The target is a bacterial amino acid-binding protein, with this sequence: MILKRLSPGFAICKLPADAKLPDWSTQASLFFIARTDDELSIICPQSEVPAEIEASRDWICFRVDGDLDFEEIGVVARVSAPIADAGISLFLVSTHDRDYVLVHADNVTQAIDIYRDNGFTILNEDA

The starting nanobody, numbered sequentially rather than by an antibody scheme, is: QVQLQESGGGLVQAGGSLRLSCAASGNSIEFYYMGWYRQAPGKEREFVAAISSSGSTEYADSVKGRFTISRDNAKNTVYLQMNSLKPEDTAVYYCASGDKRYWGQGTQVTVSS

The two are predicted to dock like this:
């Protein structure tokens, strides 16, 4: 199984649940937006987020690449469990076709070592 | 777990140049969005420049064309090249991570007219 490290660093932003969706949140080719009763949550390249916006920055995103196996739920467990077992926080976003795992820069070197020890191949986006 | 230390500040005449360095320890800066901020006496700290983990750069309007941020991941260091300095650039310059979790102690830049 291949994890591709995406080139930009990402920010995770919390806005009020009733906030208007900011223009900057949708400028890049990759972003994730979720609105709940509690918040408007935005994940996007951190270079798009204005400096005055309170955000958690320096998240590195890994896209799950390679042939999809028969059981999509098994993929999520395989990419998240080794990191969780090491006590490392992560954010996980699943879309129709892909899964994305975000790990904070504080933990990325350790996370990469854990993934490699668990049979994953880590590639940079340009690979 | 990153410790940051700025250096390279000093006194310079208007029109001159300085190069600031931000040496990191405790962890690699390879995955961090890094930035420079400055604070003049009695003013709020303001954004100067930033560089992403992929090398993309951003500048405050007041310094565009005069300042250049760069990174050397092998030396675990971020740089700010400051050219065509003006008295209004006088401030303490701070290096920080993108989420402002880790800050250096600052280096004084004084530009005399």
């Amino acid at each position: 199984m291949i994890l591709k490290r995406l080139s930009p660093g990402f920010a995770i932003c919390k806005l009020p649940a009733d906030a208007k969706l900011p223009d900057w949140s949708t400028q890049a080719s990759l972003f994730f937006i979720a609105r709940t009763d509690d918040e408007l949550s935005i994940i996007c390249p951190q270079s798009e987020v204005p400096a005055e916006i309170e955000a958690s920055r320096d998240w590195i995103c890994f896209r799950v690449d390679g042939d999809l196996d028969f059981e999509e739920i098994g993929v999520v467990a395989r990419v998240s469990a080794p990191i969780a077992d090491a006590g490392i926080s992560l954010f996980l976003v699943s879309t129709h076709d892909r899964d994305y795992v975000l790990v904070h820069a504080d933990n990325v070197t350790q996370a990469i070592d854990i993934y490699r020890d668990n049979g994953f191949t880590i590639l940079n986006e340009d690979a | 777990q990153v410790q940051l230390q700025e250096s390279g500040g000093g006194l310079v005449q208007a029109g001159g140049s300085l190069r600031l360095s931000c040496a990191a320890s405790g962890n690699s800066i390879e995955f961090y969005y890094m930035g420079w901020y400055r604070q003049a006496p009695g003013k709020e700290r303001e954004f100067v420049a930033a560089i992403s983990s992929s090398g993309s750069t951003e500048y405050a309007d007041s310094v565009k064309g005069r300042f250049t941020i760069s990174r050397d991941n092998a030396k675990n260091t971020v740089y700010l090249q400051m050219n065509s300095l003006k008295p209004e650039d006088t401030a303490v310059y701070y290096c920080a991570s993108g989420d402002k979790r880790y800050w250096g102690q600052g280096t004084q830049v004084t530009v005399s007219s």

All structures and binding outcomes here are computational predictions, and none has been measured.

Relative to the starting design, is Y32E+E58L predicted to be a tighter or a looser binder? Looser. The binder trades an aromatic ring for a carboxylate in CDR1, and a carboxylate for a hydrophobic side chain in CDR2. Neither this candidate nor the starting design has a reliably modelled position on the target, so contacts cannot explain the difference.

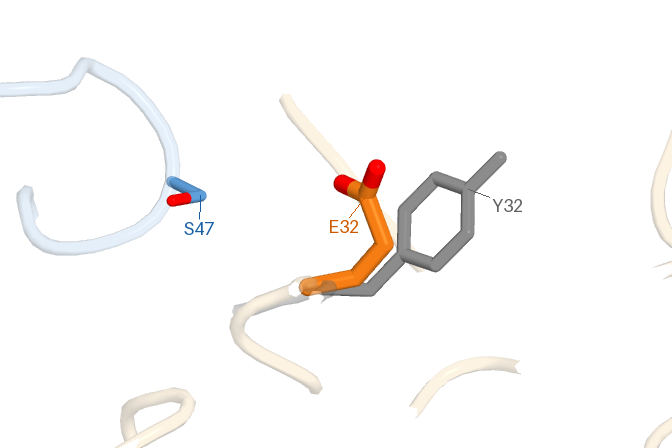
Y32E near target S47, with the old side chain in gray, the new one in orange and target residues in blue. Each close-up shows one of several predicted models, with close polar atoms joined by dashes; the description keeps to bonds found in a majority of the models.

Is G98R, made in the starting design, predicted to be harmful or helpful? Harmful, apparently. A flexible glycine in CDR3 becomes a long, positively charged arginine. That could restrict the shapes the loop can take, but the binding geometry is uncertain both before and after.

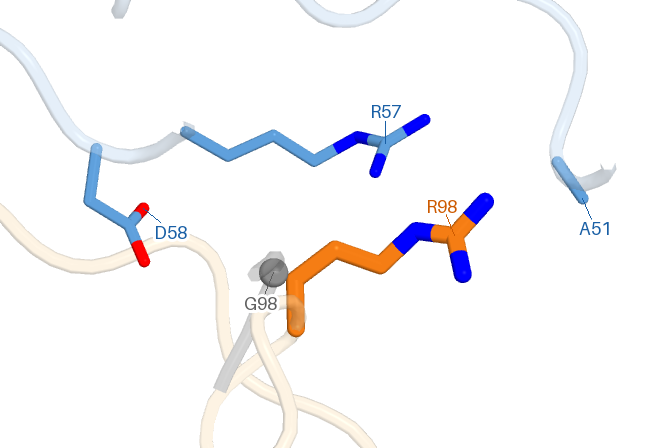
G98R with target A51, R57 and D58.

Does S97R leave the nanobody's predicted binding better or worse than at the start? Worse. This replacement puts arginine in place of a small serine at the base of CDR3. No dependable contacts emerge to show whether bulk or charge is responsible.

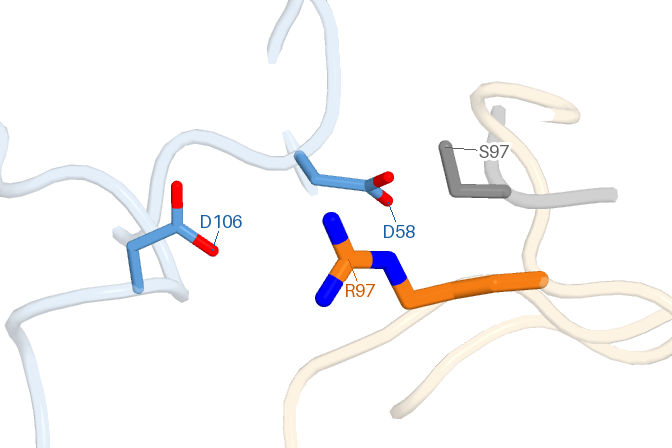
S97R with target D58 and D106.

Is Y33R+D99G expected to bind more tightly or more loosely than the starting design? More loosely. CDR1 swaps a ring for a positive charge, while CDR3 loses a negative charge and gains flexibility. The placement remains unresolved, and neither replacement can be blamed alone.

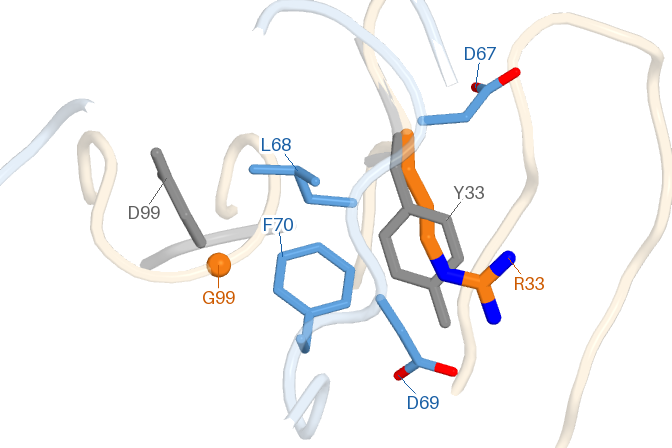
Y33R+D99G with target D67, L68, D69 and F70.

Does F31L+Y32G+D99K harm or help the starting design's predicted binding? It appears to harm it. The candidate strips neighboring aromatic rings from CDR1 and reverses a charge in CDR3. Losing the rings may remove useful packing surface, though there is no trustworthy interface on which to check this.

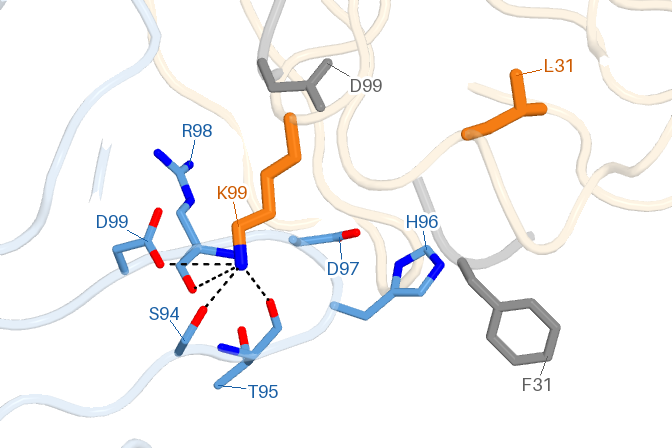
The binder's F31L and D99K with the target stretch from S94 to D99.

With Y33F+G98E, is modelled binding better or worse than at the start? Worse. Binder position 33 keeps its ring but loses its hydroxyl, and the CDR3 glycine gives way to an acidic side chain. The model again fails to settle on a binding mode, leaving the cause open.

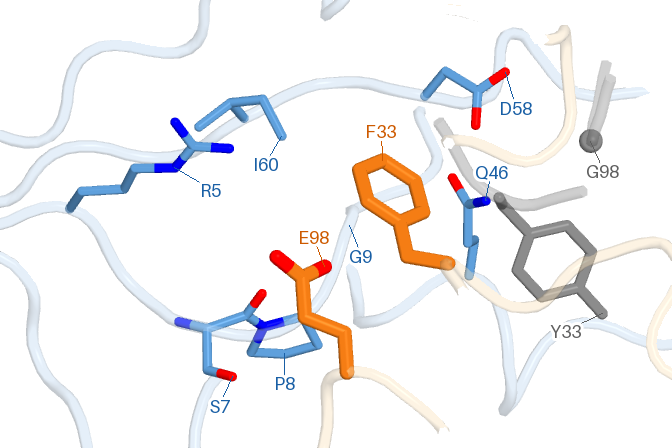
Y33F+G98E with target residues including R5, Q46, D58 and I60.

Compared with the starting design, is Y32S a tighter or a looser binder in the prediction? Looser. Serine still offers a hydroxyl, but on a much shorter side chain. Since this replacement stands alone, it suggests that tyrosine's ring or reach matters at this CDR1 position, although no target partner can be identified.

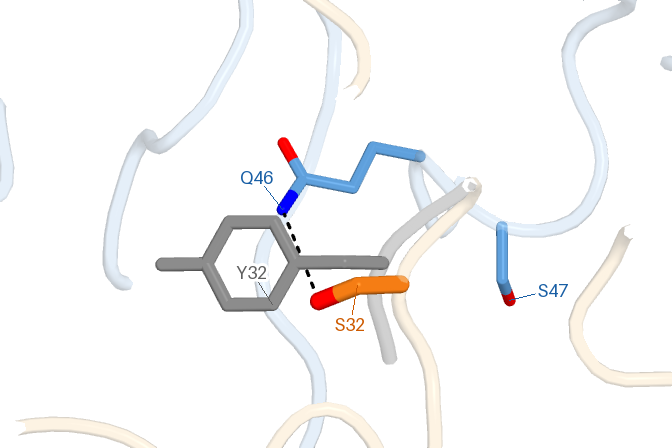
Y32S with target Q46 and S47.

Is G98L expected to be harmful or helpful to the starting design? Harmful, apparently. Hydrophobic leucine joins the basic and acidic residues that have fared poorly here. Contacts remain uncertain, but the pattern suggests that CDR3 benefits from glycine's small size or backbone freedom.

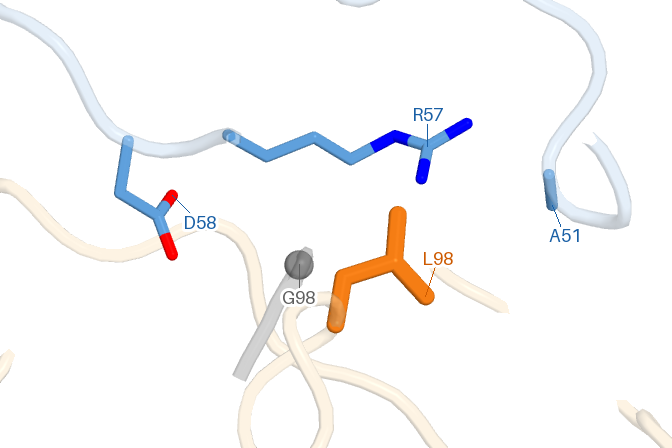
G98L with target A51, R57 and D58.

Does D99I make computed binding better or worse than at the start? Worse. A branched hydrophobic side chain replaces the CDR3 aspartate, and the nanobody still has no convincing placement. Simply removing this negative charge is evidently not enough.

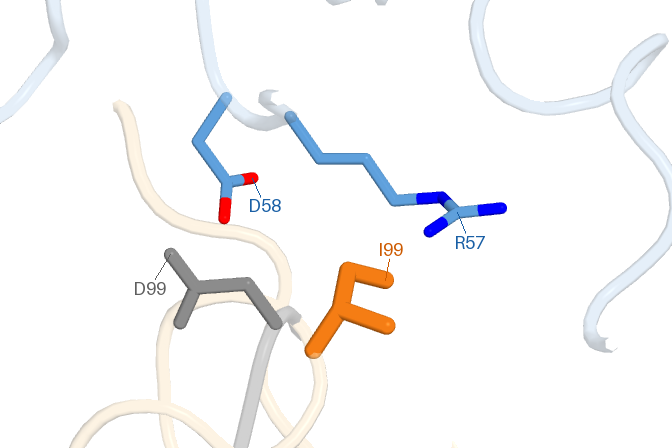
D99I with target R57 and D58.

Is S54R+R101Y predicted to hold the target more tightly or more loosely than the starting design? More loosely. CDR2 gains an arginine, while CDR3 exchanges one for a tyrosine. There are no reliable contacts to account for the result, and the starting sequence is still the best design so far.

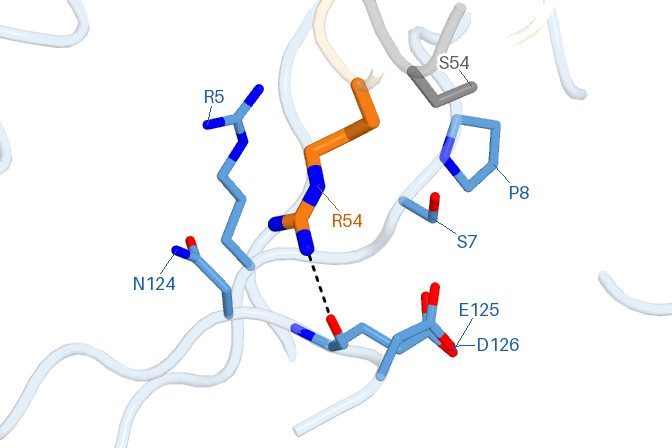
S54R with target R5, S7, P8 and N124 to D126.

Is F31Y+S53D+K100L harmful or helpful to the starting design's predicted binding? Helpful, apparently, and by a large margin. The nanobody now takes up a defined position. In CDR1, Y31 hydrogen-bonds to target R5 and packs against R5, I60 and A105, a surface whose hydrocarbon portions suit an aromatic ring. In CDR2, D53 rests against target P8 and hydrogen-bonds to Q46 and the backbone of G9, a natural role for a short side chain that accepts hydrogen bonds.

L100 in CDR3 makes no consistent contact with the target, so any contribution from it is probably indirect. The gain cannot be assigned to any single replacement. All three are carried forward as the best design so far.

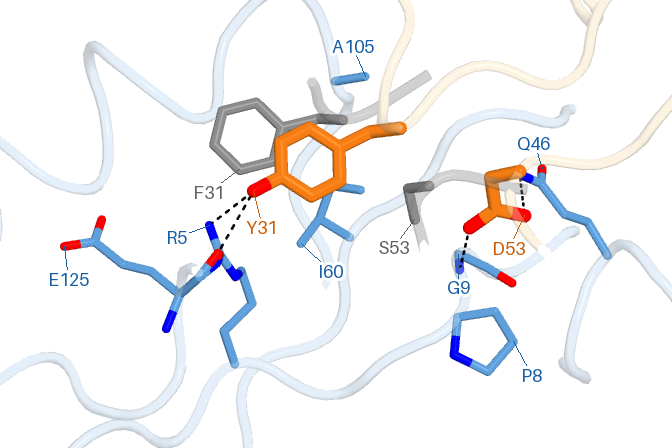
F31Y and S53D with target residues including R5, P8, G9, Q46, I60 and A105.

Does Y31H+Y32T leave predicted binding better or worse than in the best design so far? Much worse. Before the change, binder Y31 engages target R5, I60 and A105, while binder Y32 lies against target D58 and A105 and hydrogen-bonds to D106. Afterward, the model can no longer place the nanobody reliably. Histidine is smaller and more polar than tyrosine, and threonine has no ring, so together they probably cover this surface poorly.

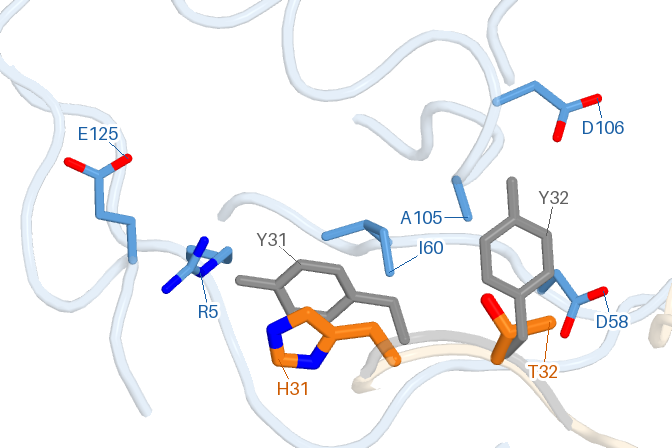
Y31H+Y32T with target residues including R5, D58, I60, A105 and D106.

Relative to the best design so far, is S56K+D99S modelled as a tighter or a looser binder? Tighter. In CDR2, S56 only grazes target S47, whereas the longer K56 packs against it and hydrogen-bonds to its backbone. In CDR3, D99 hydrogen-bonds to target H104 but sits close to the like charge of target D58. Neutral S99 gives up that bond and only brushes R57, D58 and H104.

Lysine's added reach, relief of the repulsion, or both may explain the gain. The pair is carried forward.

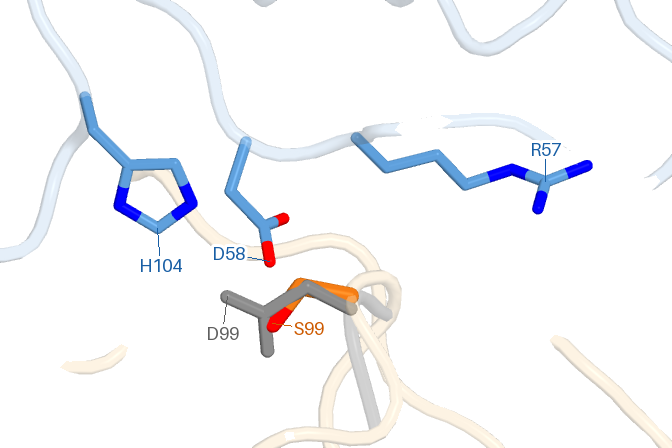
D99S with target R57, D58 and H104.

Is adding D53H+S99N+R101N predicted to be harmful or helpful? Very harmful, apparently. In the best design so far, binder D53 hydrogen-bonds to target G9 and Q46, S99 lightly touches the region around target D58, and R101 forms a salt bridge with target D106. The candidate has no well-defined binding mode. A histidine ring may fit badly where the short carboxylate sits, but the two CDR3 replacements could also be responsible.

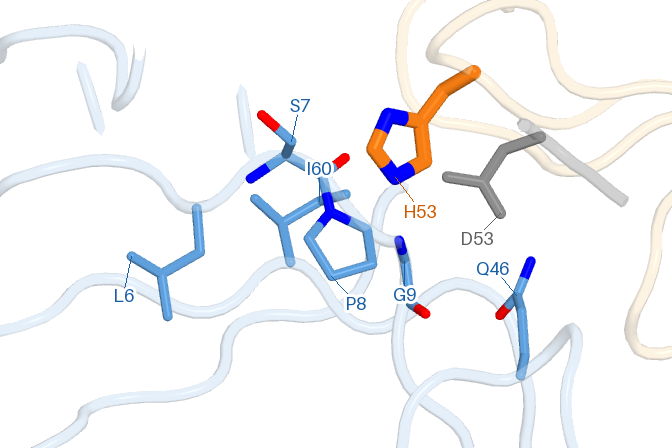
D53H with target L6 to G9, Q46 and I60.

Does K56R+E58V give better or worse predicted binding than the best design so far? Far worse. Binder K56 contacts target S47, while binder E58 packs on P50 and A51 and hydrogen-bonds to the A51 backbone. With the replacements, the whole placement becomes uncertain.

Valine removes a negative charge near target E52, which might seem attractive, but it is shorter and its side chain cannot hydrogen-bond. Arginine keeps lysine's charge but has a broader tip. Either change could disturb the fit along this edge of the site.

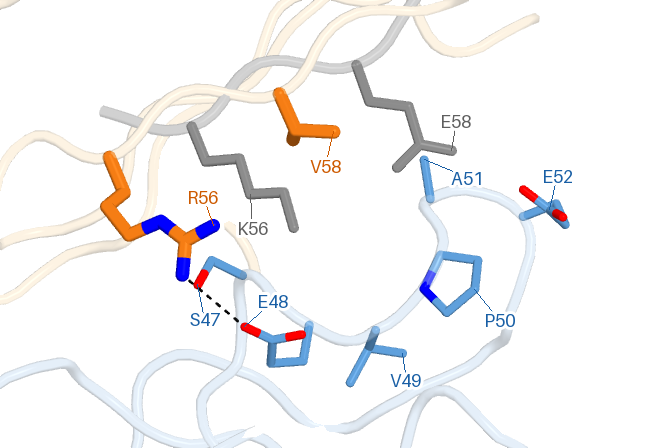
K56R+E58V with the target stretch from S47 to E52.

Is Y32W+D53S expected to bind more tightly or more loosely than the best design so far? Much more loosely. Binder Y32 packs on target D58 and A105 and hydrogen-bonds to both the side chain and backbone of D106, while binder D53 bonds to G9 and Q46. No dependable interface survives the change. Tryptophan lacks tyrosine's hydroxyl, and serine, the original residue at 53, lacks aspartate's charge and reach. Disrupted hydrogen bonding at either position is a plausible cause.

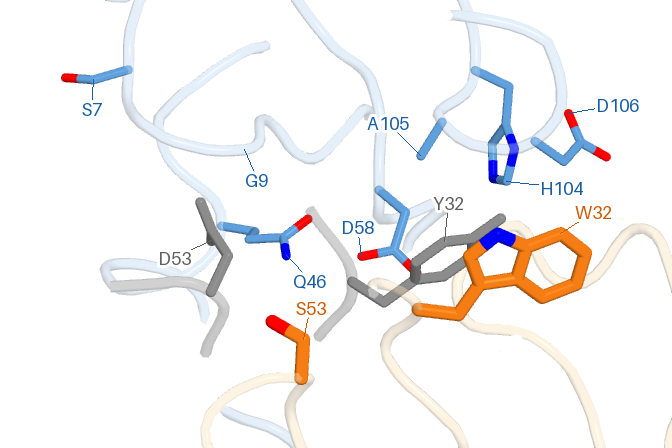
Y32W+D53S with target residues including G9, Q46, D58, A105 and D106.

Does S54V harm or help the computed binding of the best design so far? It appears to help. The CDR2 serine makes only glancing contact with target S47, whereas valine packs against target P8. A compact hydrophobic side chain suits proline's nonpolar ring, and that packing is the likely source of the gain. This time the credit belongs to a single replacement, and it is carried forward.

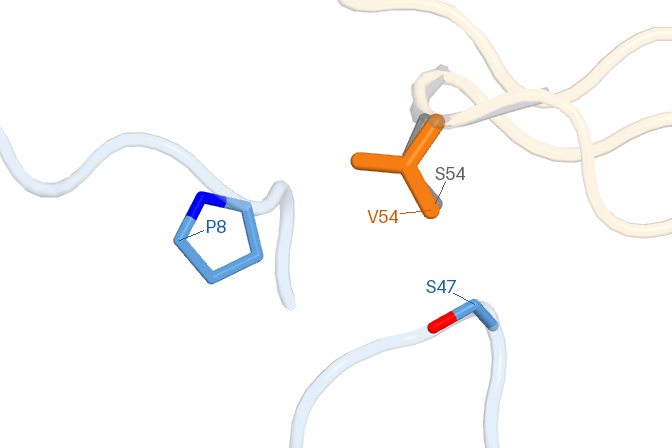
S54V with target P8 and S47.

With R101K+Y102A, is predicted binding better or worse than in the best design so far? Neither; it looks about equal. In CDR3, R101 forms a salt bridge with target D106, and Y102 packs on and hydrogen-bonds to the same residue. Neither K101 nor A102 keeps a lasting contact with the target. The lost interactions therefore seem to add little, perhaps because binder Y32 already engages D106. The replacements are not kept.

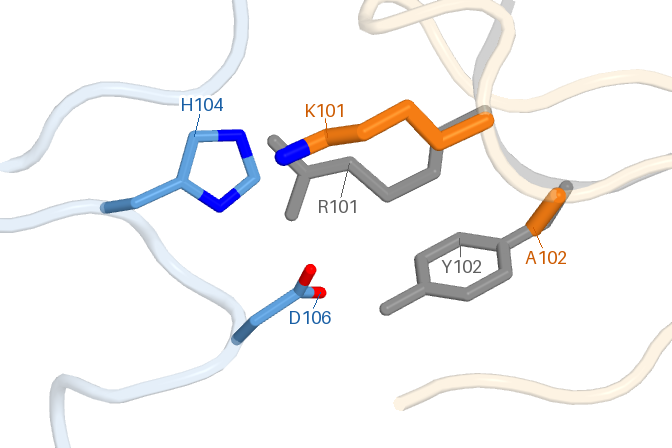
R101K+Y102A with target H104 and D106.

Relative to the best design so far, is Y31F+Y102W predicted to be a tighter or a looser binder? Neither; modelled affinity is about the same. Binder F31 loses tyrosine's hydrogen bond to target R5 but keeps the packing on R5 and I60 and its own backbone's bond to Q46. Binder W102 packs on and hydrogen-bonds to target D106, as Y102 does.

The ring at 31 thus seems to matter more than its hydroxyl. This also hints that the earlier gain from F31Y+S53D+K100L owes more to the other two replacements. The candidate is not carried forward.

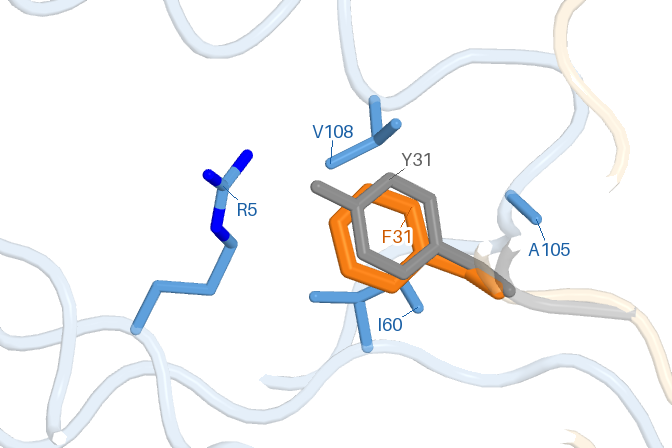
Y31F with target R5, I60, A105 and V108.

The best design overall carries F31Y+S53D+S54V+S56K+D99S+K100L. It is predicted to bind far better than the starting design, although confidence in its modelled interface is only moderate. Its sequence is: QVQLQESGGGLVQAGGSLRLSCAASGNSIEYYYMGWYRQAPGKEREFVAAISDVGKTEYADSVKGRFTISRDNAKNTVYLQMNSLKPEDTAVYYCASGSLRYWGQGTQVTVSS

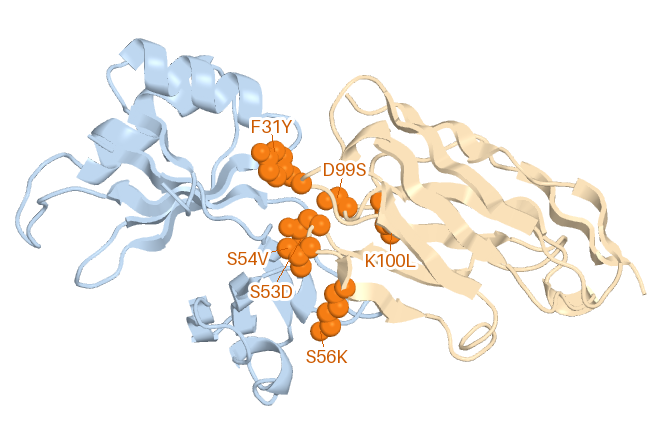
The whole final complex, with the target in pale blue, the binder in pale orange and side chains that differ from the start as orange spheres.

Against this target, the predictions favor an aromatic CDR1. Binder position 31 suits tyrosine or phenylalanine lying on target R5 and I60. Position 32 suits tyrosine, whose ring covers target D58 and A105 while the residue hydrogen-bonds to D106. Binder Y33 packs on target Q46 and R57, with its backbone bonded to D58.

In CDR2, they favor aspartate at 53 for hydrogen bonds to target G9 and Q46, and a small hydrophobic residue such as valine at 54 against P8. Lysine at 56 reaches the backbone of target S47, and glutamate at 58 reaches that of A51, despite the nearby charge of E52. Binder S52 and framework F47 add packing on S47 and A51, respectively.

In CDR3, they favor small residues. In the final model, the backbones of binder G98 and S99 hydrogen-bond to target D58, and S99 also bonds to the backbone of R57. Positions 101 and 102 appear more forgiving, despite their contacts with D106.

The predictions argue against replacing binder Y32, adding bulk at 97 or 98, or putting an acidic or branched hydrophobic side chain at 99. They also discourage disturbing D53 or the K56 and E58 pair. The evidence for those CDR2 positions, and against an acid at 99, comes from combined replacements and is correspondingly less certain.